The target is a DinB family protein from Acidobacteriota.

Target sequence: MSFDAVTRESFLRRYRQGAALLRQAWNEVPAGARTWRPGEGKWSAHEVVIHCADSETYAAIRIRLLLGEAEPLVVGYDETAWAKRFDYHASDPELALHLVETARAHTAAMLDRLPEEAWGRMGRHTQSGPYGTDDWLRSYGEHLEIHAAQIRRNLAAWQNR

Starting minibinder: MEEILKEMEEEMERLVDSGKSMEPQMFKNLYYRVMDALEHGDDELAFDILESQKDNPKYSKVLMKLLKKLVKVLIKRQKE

Structure prediction before any mutation:
Amino acid sequence: MSFDAVTRESFLRRYRQGAALLRQAWNEVPAGARTWRPGEGKWSAHEVVIHCADSETYAAIRIRLLLGEAEPLVVGYDETAWAKRFDYHASDPELALHLVETARAHTAAMLDRLPEEAWGRMGRHTQSGPYGTDDWLRSYGEHLEIHAAQIRRNLAAWQNR
Amino acid sequence: MEEILKEMEEEMERLVDSGKSMEPQMFKNLYYRVMDALEHGDDELAFDILESQKDNPKYSKVLMKLLKKLVKVLIKRQKE
């Protein structure tokens, strides 16, 4: 189901604002808390930030496939495996935040030029089946808000350890 | 119904905290397809979507059970 214009503009605004929310949450975390994991199987704030950069790289490609390909195909990935295989604690969080900020600005500028009828294109996701531009927008419009909140929960847990 | 939605939110948050943030994203896409079927009065399609995914390991079993409970509540209200 395609979003109405009001709902779409809300998610577009949230998409544009999310990088600042992520950076604000990251800046609140003291250096000593950044690699701390709040429990078994849980990510540190550092790992969350690196994940957001890798996820945003995928988001940028996915929306371009949905808008630009005749038969769009979106490939799923294993975020848990990536965090381990690429050793997210070894990656630079500032570089990751810069990537998120720049990628979103670049993608948002393109989205701002889209005509109304561009929002309704459907493709396929290898893991979930039907996947359209509105699914993309809901997911990525929320994504950095969710992870900013996660970072703040991690900080609160660290403070109460 | 409010309890079901709250439990869904809590489970999605638990998944995010465990580094499984794609599972809530995929679940929300499924959730909205099911809700859309119900909004158009197509209860059979809603159940077909759920049944087709009941054993998909990409979806949290907790979230799927809660969605099924929610669908049953919503269908019962429509029969008034």

All structures and outcomes here are computed predictions, not measurements.

## Round 1

How does M26L + R33Y compare with the starting design? Its predicted affinity falls short. The binder's Leu26 keeps the target's Gln127 but trades Ser128 for His125, while Tyr33 rests against the target's Met1 and Pro130. The binder's Met22 also stops packing against the target's Glu79, though neither edit can be singled out.

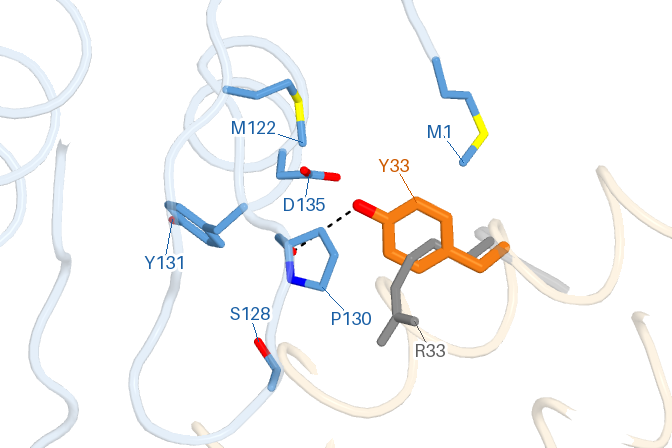
R33Y near the target's Met1 and Pro130, with the old side chain gray, the new one orange and target residues blue. Each close-up shows one of several predicted models, with close polar atoms joined by dashes; only those that persist from model to model count as bonds in the text.

## Round 2

Does S21K + E23D bind better or worse than the running best? Far worse, by prediction, with no reliable placement on the target. In helix 2, Ser21 hydrogen-bonds to the target's Glu79, which Glu23 only grazes. A long lysine may not fit where the small serine sits.

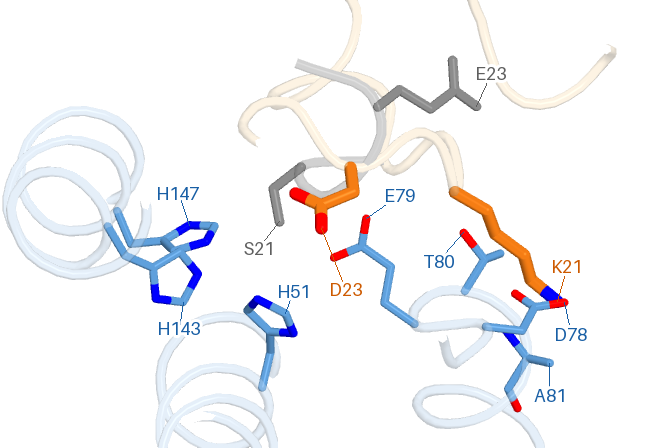
S21K + E23D, overlaid on the earlier pose, near the target's His51, Glu79 and His147.

## Round 3

True or false: D17E + S21M would boost affinity? False; predicted affinity plunges, and the binding position becomes uncertain. Asp17, in helix 1, normally lies against the target's Lys42 and forms a salt bridge with Arg153. Glutamate preserves that charge, whereas methionine removes Ser21's hydroxyl, making it the likelier culprit.

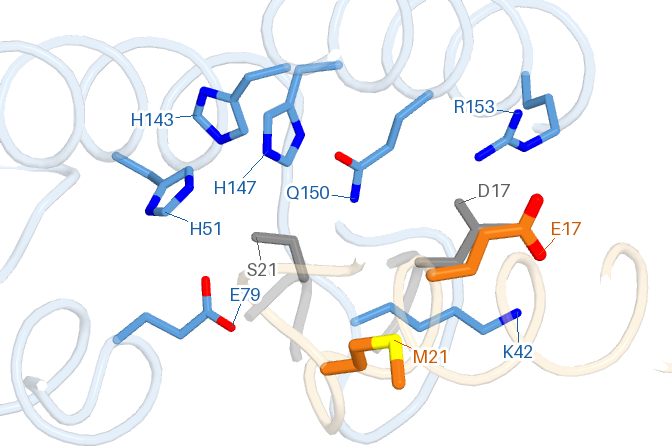
D17E + S21M, overlaid on the earlier pose, near the target's Lys42, Glu79 and Arg153.

## Round 4

Does V16Y + K28R hold the target more tightly? Seemingly not; its modelled grip loosens greatly. Val16 nestles against the target's Ile146 and Gln150, while Tyr16 shifts its packing to Ile146 and His147. Arg28 keeps lysine's salt bridge to the target's Glu142, and new hydrogen bonds appear elsewhere. The ring may be too bulky, but the contacts don't explain so large a drop.

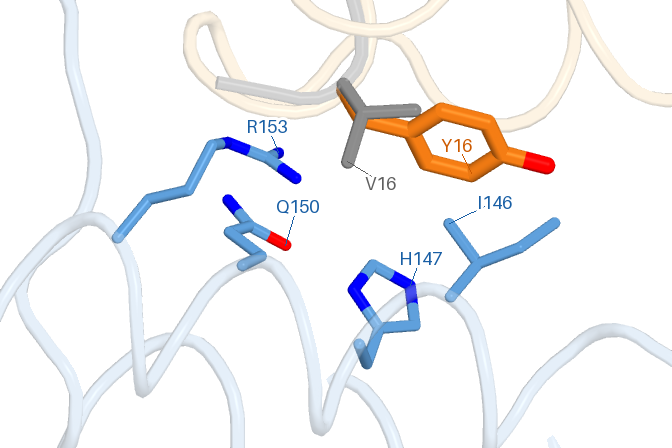
V16Y beside the target's Ile146, His147 and Gln150.

## Round 5

Is D17W + E23N cause for worry or for hope? Worry: binding is predicted to worsen sharply, with no dependable docked arrangement. Both edits remove a negative charge. Asp17's probably matters more, since a bulky, neutral tryptophan cannot replace its salt bridge to the target's Arg153.

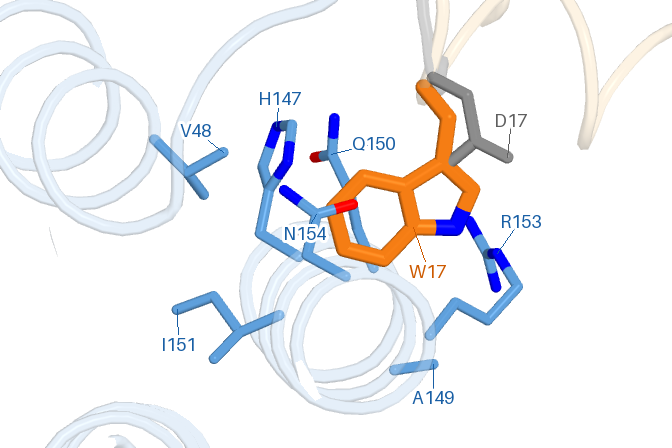
D17W, overlaid on the earlier pose, near the target's Gln150 and Arg153.

## Round 6

Is it correct that K20R + R33Q outperforms the running best? No, predicted performance is on par. Like the lysine before it, the loop residue Arg20 only brushes the target's Glu79 and Thr80. Gln33 gives up a faint touch on the target's Pro130, and the binder's Tyr32 picks up the target's Met1. Little seems to be at stake, and neither edit is kept.

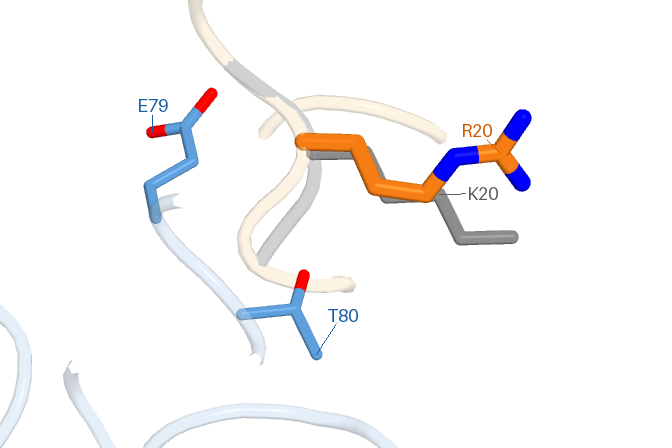
K20R near the target's Glu79 and Thr80.

## Round 7

Where does D17E + Y32Q stand against the running best? Far below it in predicted affinity, and without a settled pose. Glutamate lengthens the acid facing the target's Arg153, while glutamine removes the ring lying against the target's Arg138. Aromatic rings pack well against arginine, so that loss could matter.

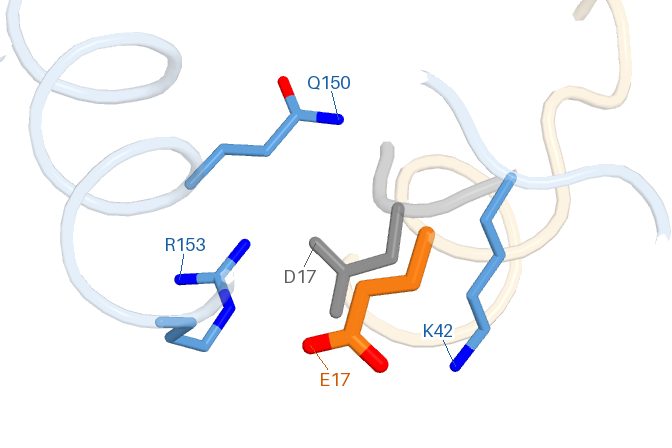
D17E, overlaid on the earlier pose, near the target's Lys42 and Arg153.

## Round 8

Would V16I + S21H bind better or worse? Worse; predicted binding drops. Ile16 reproduces valine's contacts. His21 keeps the backbone hydrogen bond to the target's Glu79 and presses against His51, Glu79 and His147, but loses serine's other hydrogen bond to Glu79. That small polar link may be worth more than extra packing.

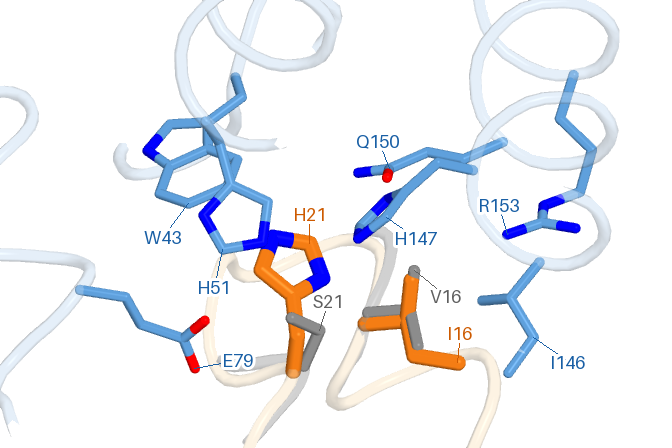
V16I + S21H near the target's His51, Glu79, Ile146 and His147.

## Round 9

True or false: D17Y + D36V would raise affinity? False; computed affinity falls steeply, and the binder cannot be placed with confidence. Asp36 merely skims the target's Met1, so suspicion falls on position 17, where an aromatic ring again replaces the acid paired with the target's Arg153.

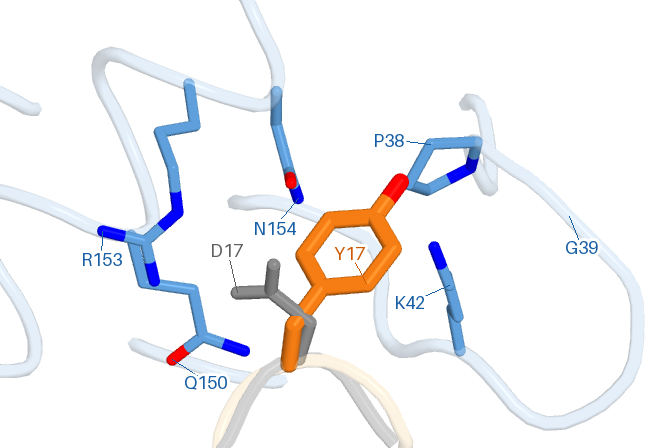
D17Y, overlaid on the earlier pose, near the target's Lys42 and Arg153.

## Round 10

Does M22E + Q25M grip the target more tightly? Seemingly yes; predicted binding improves. Glu22 retains methionine's contacts with the target's Tyr77 and Glu79, adding a salt bridge to Arg62 and a hydrogen bond to His125. Met25 extends glutamine's packing from the target's Ser139 to His143 as well. The binder's Asn29, Gln53 and Asn56 also gain hydrogen bonds.

An acid appears to satisfy polar partners that Met22 left unused, although the two edits share the credit. Both are carried forward into the new running best.

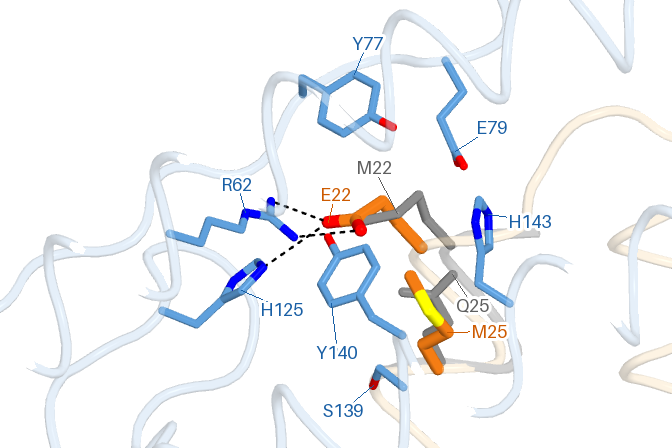
M22E + Q25M among the target's Arg62, His125, Ser139 and His143.

## Round 11

Should G19L + E22D worry or encourage us? It should worry us: predicted binding is much weaker, and no trustworthy pose emerges. Gly19 sits in a loop close to the target's Trp43, Glu79 and Thr80, where leucine may crowd the turn. Aspartate, one carbon shorter than Glu22, may struggle to reach the target's Arg62 and His125.

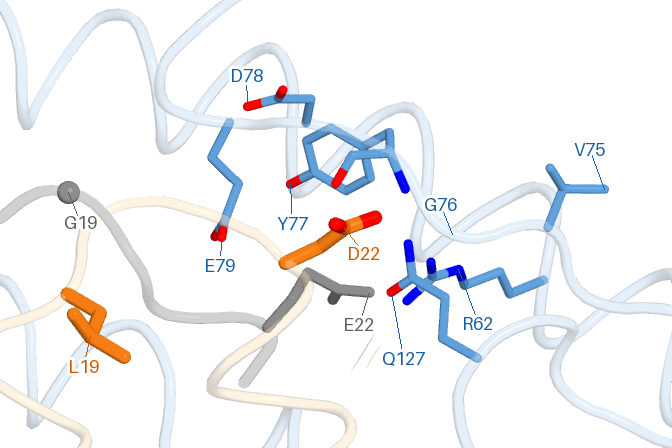
G19L + E22D, overlaid on the earlier pose, near the target's Arg62, Tyr77 and Glu79.

## Round 12

Is it fair to say E13V + K20I beats the running best? No, it is predicted to underperform. Val13 still touches the target's Arg153 but cannot form glutamate's salt bridge, the likeliest cost. Ile20 stays peripheral, and the binder's Glu22 slips off the target's Tyr77.

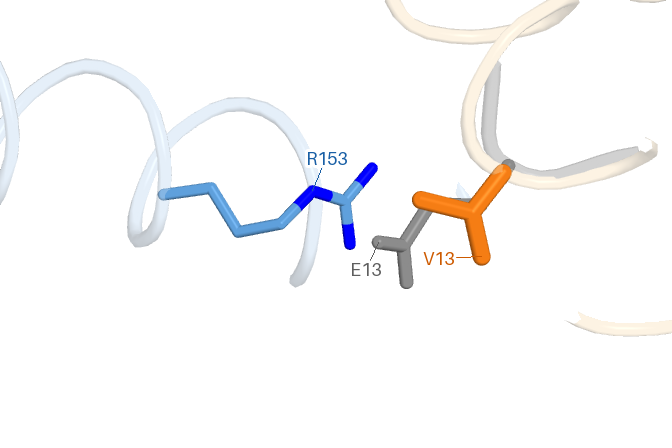
E13V beside the target's Arg153.

## Round 13

How does P24A + M26L measure up? It outperforms the running best in predicted affinity. Met26 lay against the target's Gln127 and Ser128, whereas Leu26 settles among His125, Ser128 and Tyr131, whose ring suits a hydrophobic neighbor. Position 24 makes no lasting contact either way, but alanine may steady helix 2. The gain comes despite Glu22 losing its packing against the target's Tyr77 and Glu79.

M26L also appeared in round 1's weaker variant, so its companions evidently matter. Both edits join the running best.

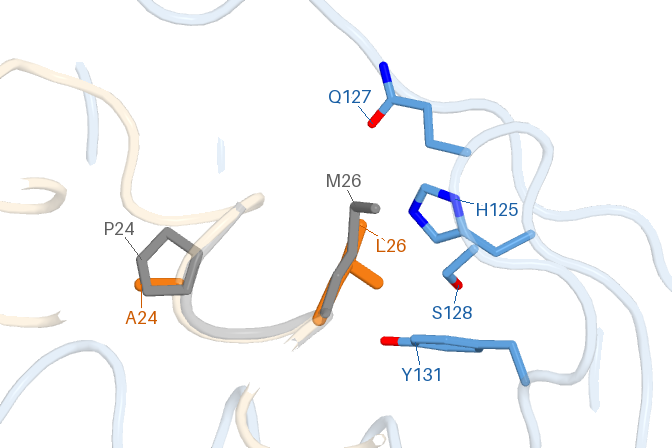
P24A + M26L, with the target's His125, Ser128 and Tyr131.

## Round 14

Is S18E + L45K a better or worse binder? Neither; predicted binding is about the same. Glu18, like serine, only grazes the target's Gly41 and Thr80, and Lys45 in helix 3 just reaches the target's Met1. Neither new charge finds a partner on the target, and neither is kept.

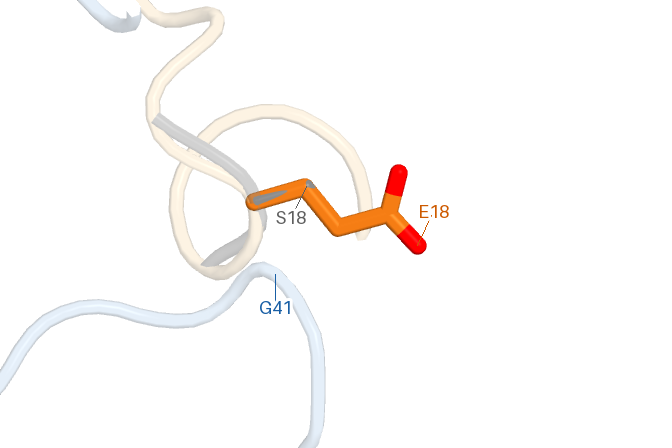
S18E near the target's Gly41.

## Round 15

True or false: R33Y + I49L would strengthen binding? False; predicted affinity goes down. In the running best, Arg33 now forms a salt bridge with the target's Asp135. Tyr33 substitutes a hydrogen bond and contact with the target's Met1, while the binder's Asn29 loses hydrogen bonds to Asp135 and Ser139. Position 49 has no steady target contact, so tyrosine, also present in round 1, is the main suspect.

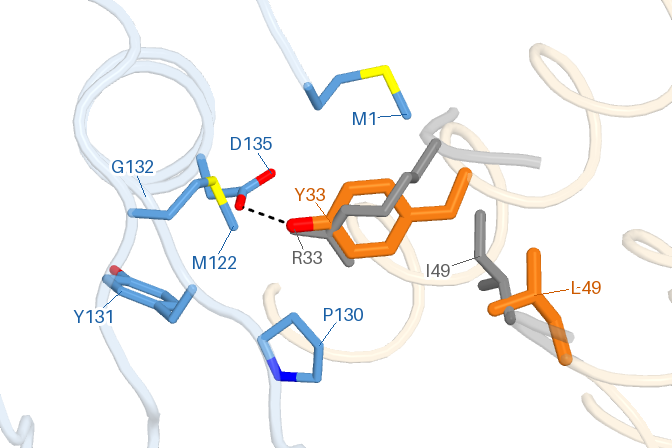
R33Y + I49L, with the target's Met1, Pro130 and Asp135.

## Round 16

Does E22R + Y32R hold on more tightly? Seemingly not; its modelled grip is far looser. Arg22 gives up the salt bridge to the target's Arg62 and the hydrogen bond to His125, putting a positive charge beside Arg62. Arg32 likewise sits near the target's Arg138. Repulsion probably outweighs the new links, including Arg32's salt bridge to the target's Glu142.

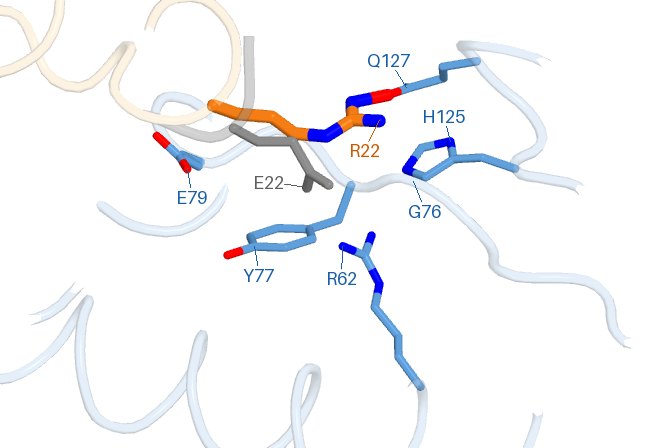
E22R near the target's Arg62, His125 and Gln127.

## Round 17

Is D17E + Y32L reason for concern or optimism? Concern, as binding is predicted to worsen. Glu17 keeps aspartate's contacts with the target's Lys42 and Arg153, and Leu32 still lies against the target's Arg138. The binder's Asn29 loses its hydrogen bond to the backbone of the target's Asp135. Leucine may be a poorer partner for arginine than tyrosine is, but Glu17 could also contribute.

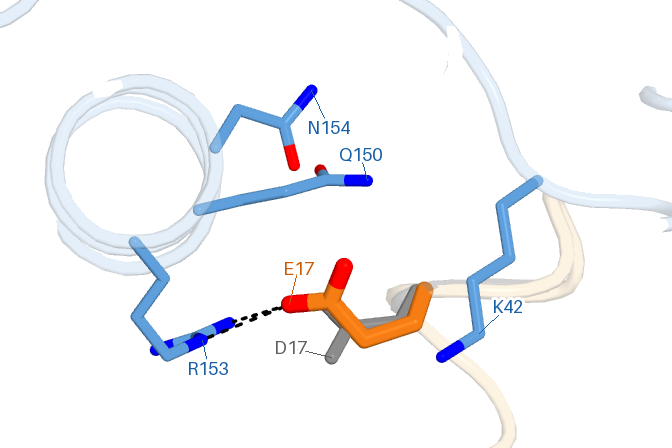
D17E near the target's Lys42 and Arg153.

## What this target wants

The best design overall carries M22E + P24A + Q25M + M26L. It is predicted to bind far better than the start, with a confidently modelled interface.

Final sequence: MEEILKEMEEEMERLVDSGKSEEAMLFKNLYYRVMDALEHGDDELAFDILESQKDNPKYSKVLMKLLKKLVKVLIKRQKE

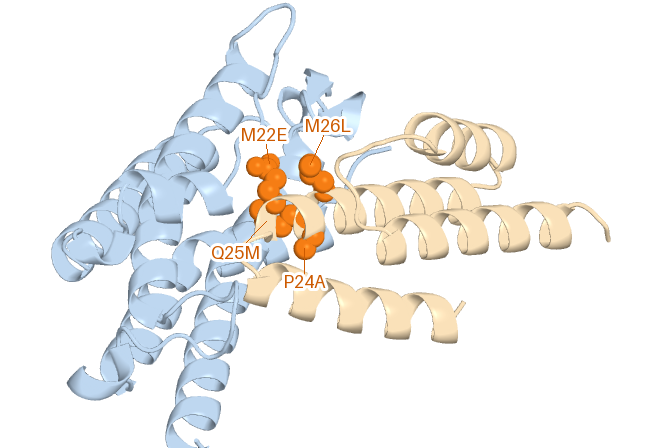
The final complex, with the target pale blue, the binder pale orange and changed side chains as orange spheres.

The predictions favor matching the target's charges: binder acids at 13 and 17 for Arg153, glutamate at 22 for Arg62, Lys28 for Glu142 and Arg33 for Asp135. They favor small residues near the target's Glu79 and Thr80, namely Gly19 and Ser21, and a polar Asn29 for Asp135 and Ser139.

For packing, they favor a compact Val16 against the target's Ile146, Met25 against His143, Leu26 against Tyr131 and Tyr32 against Arg138. Ala24 may support the helix, while positions 18, 20 and 45 look more forgiving.

Since every edit came paired, the warnings are inferences. The predictions argue against aromatic rings at 16, 17 and 33, larger side chains at 19 and 21, shortening Glu22, and placing positive charges beside the target's arginines.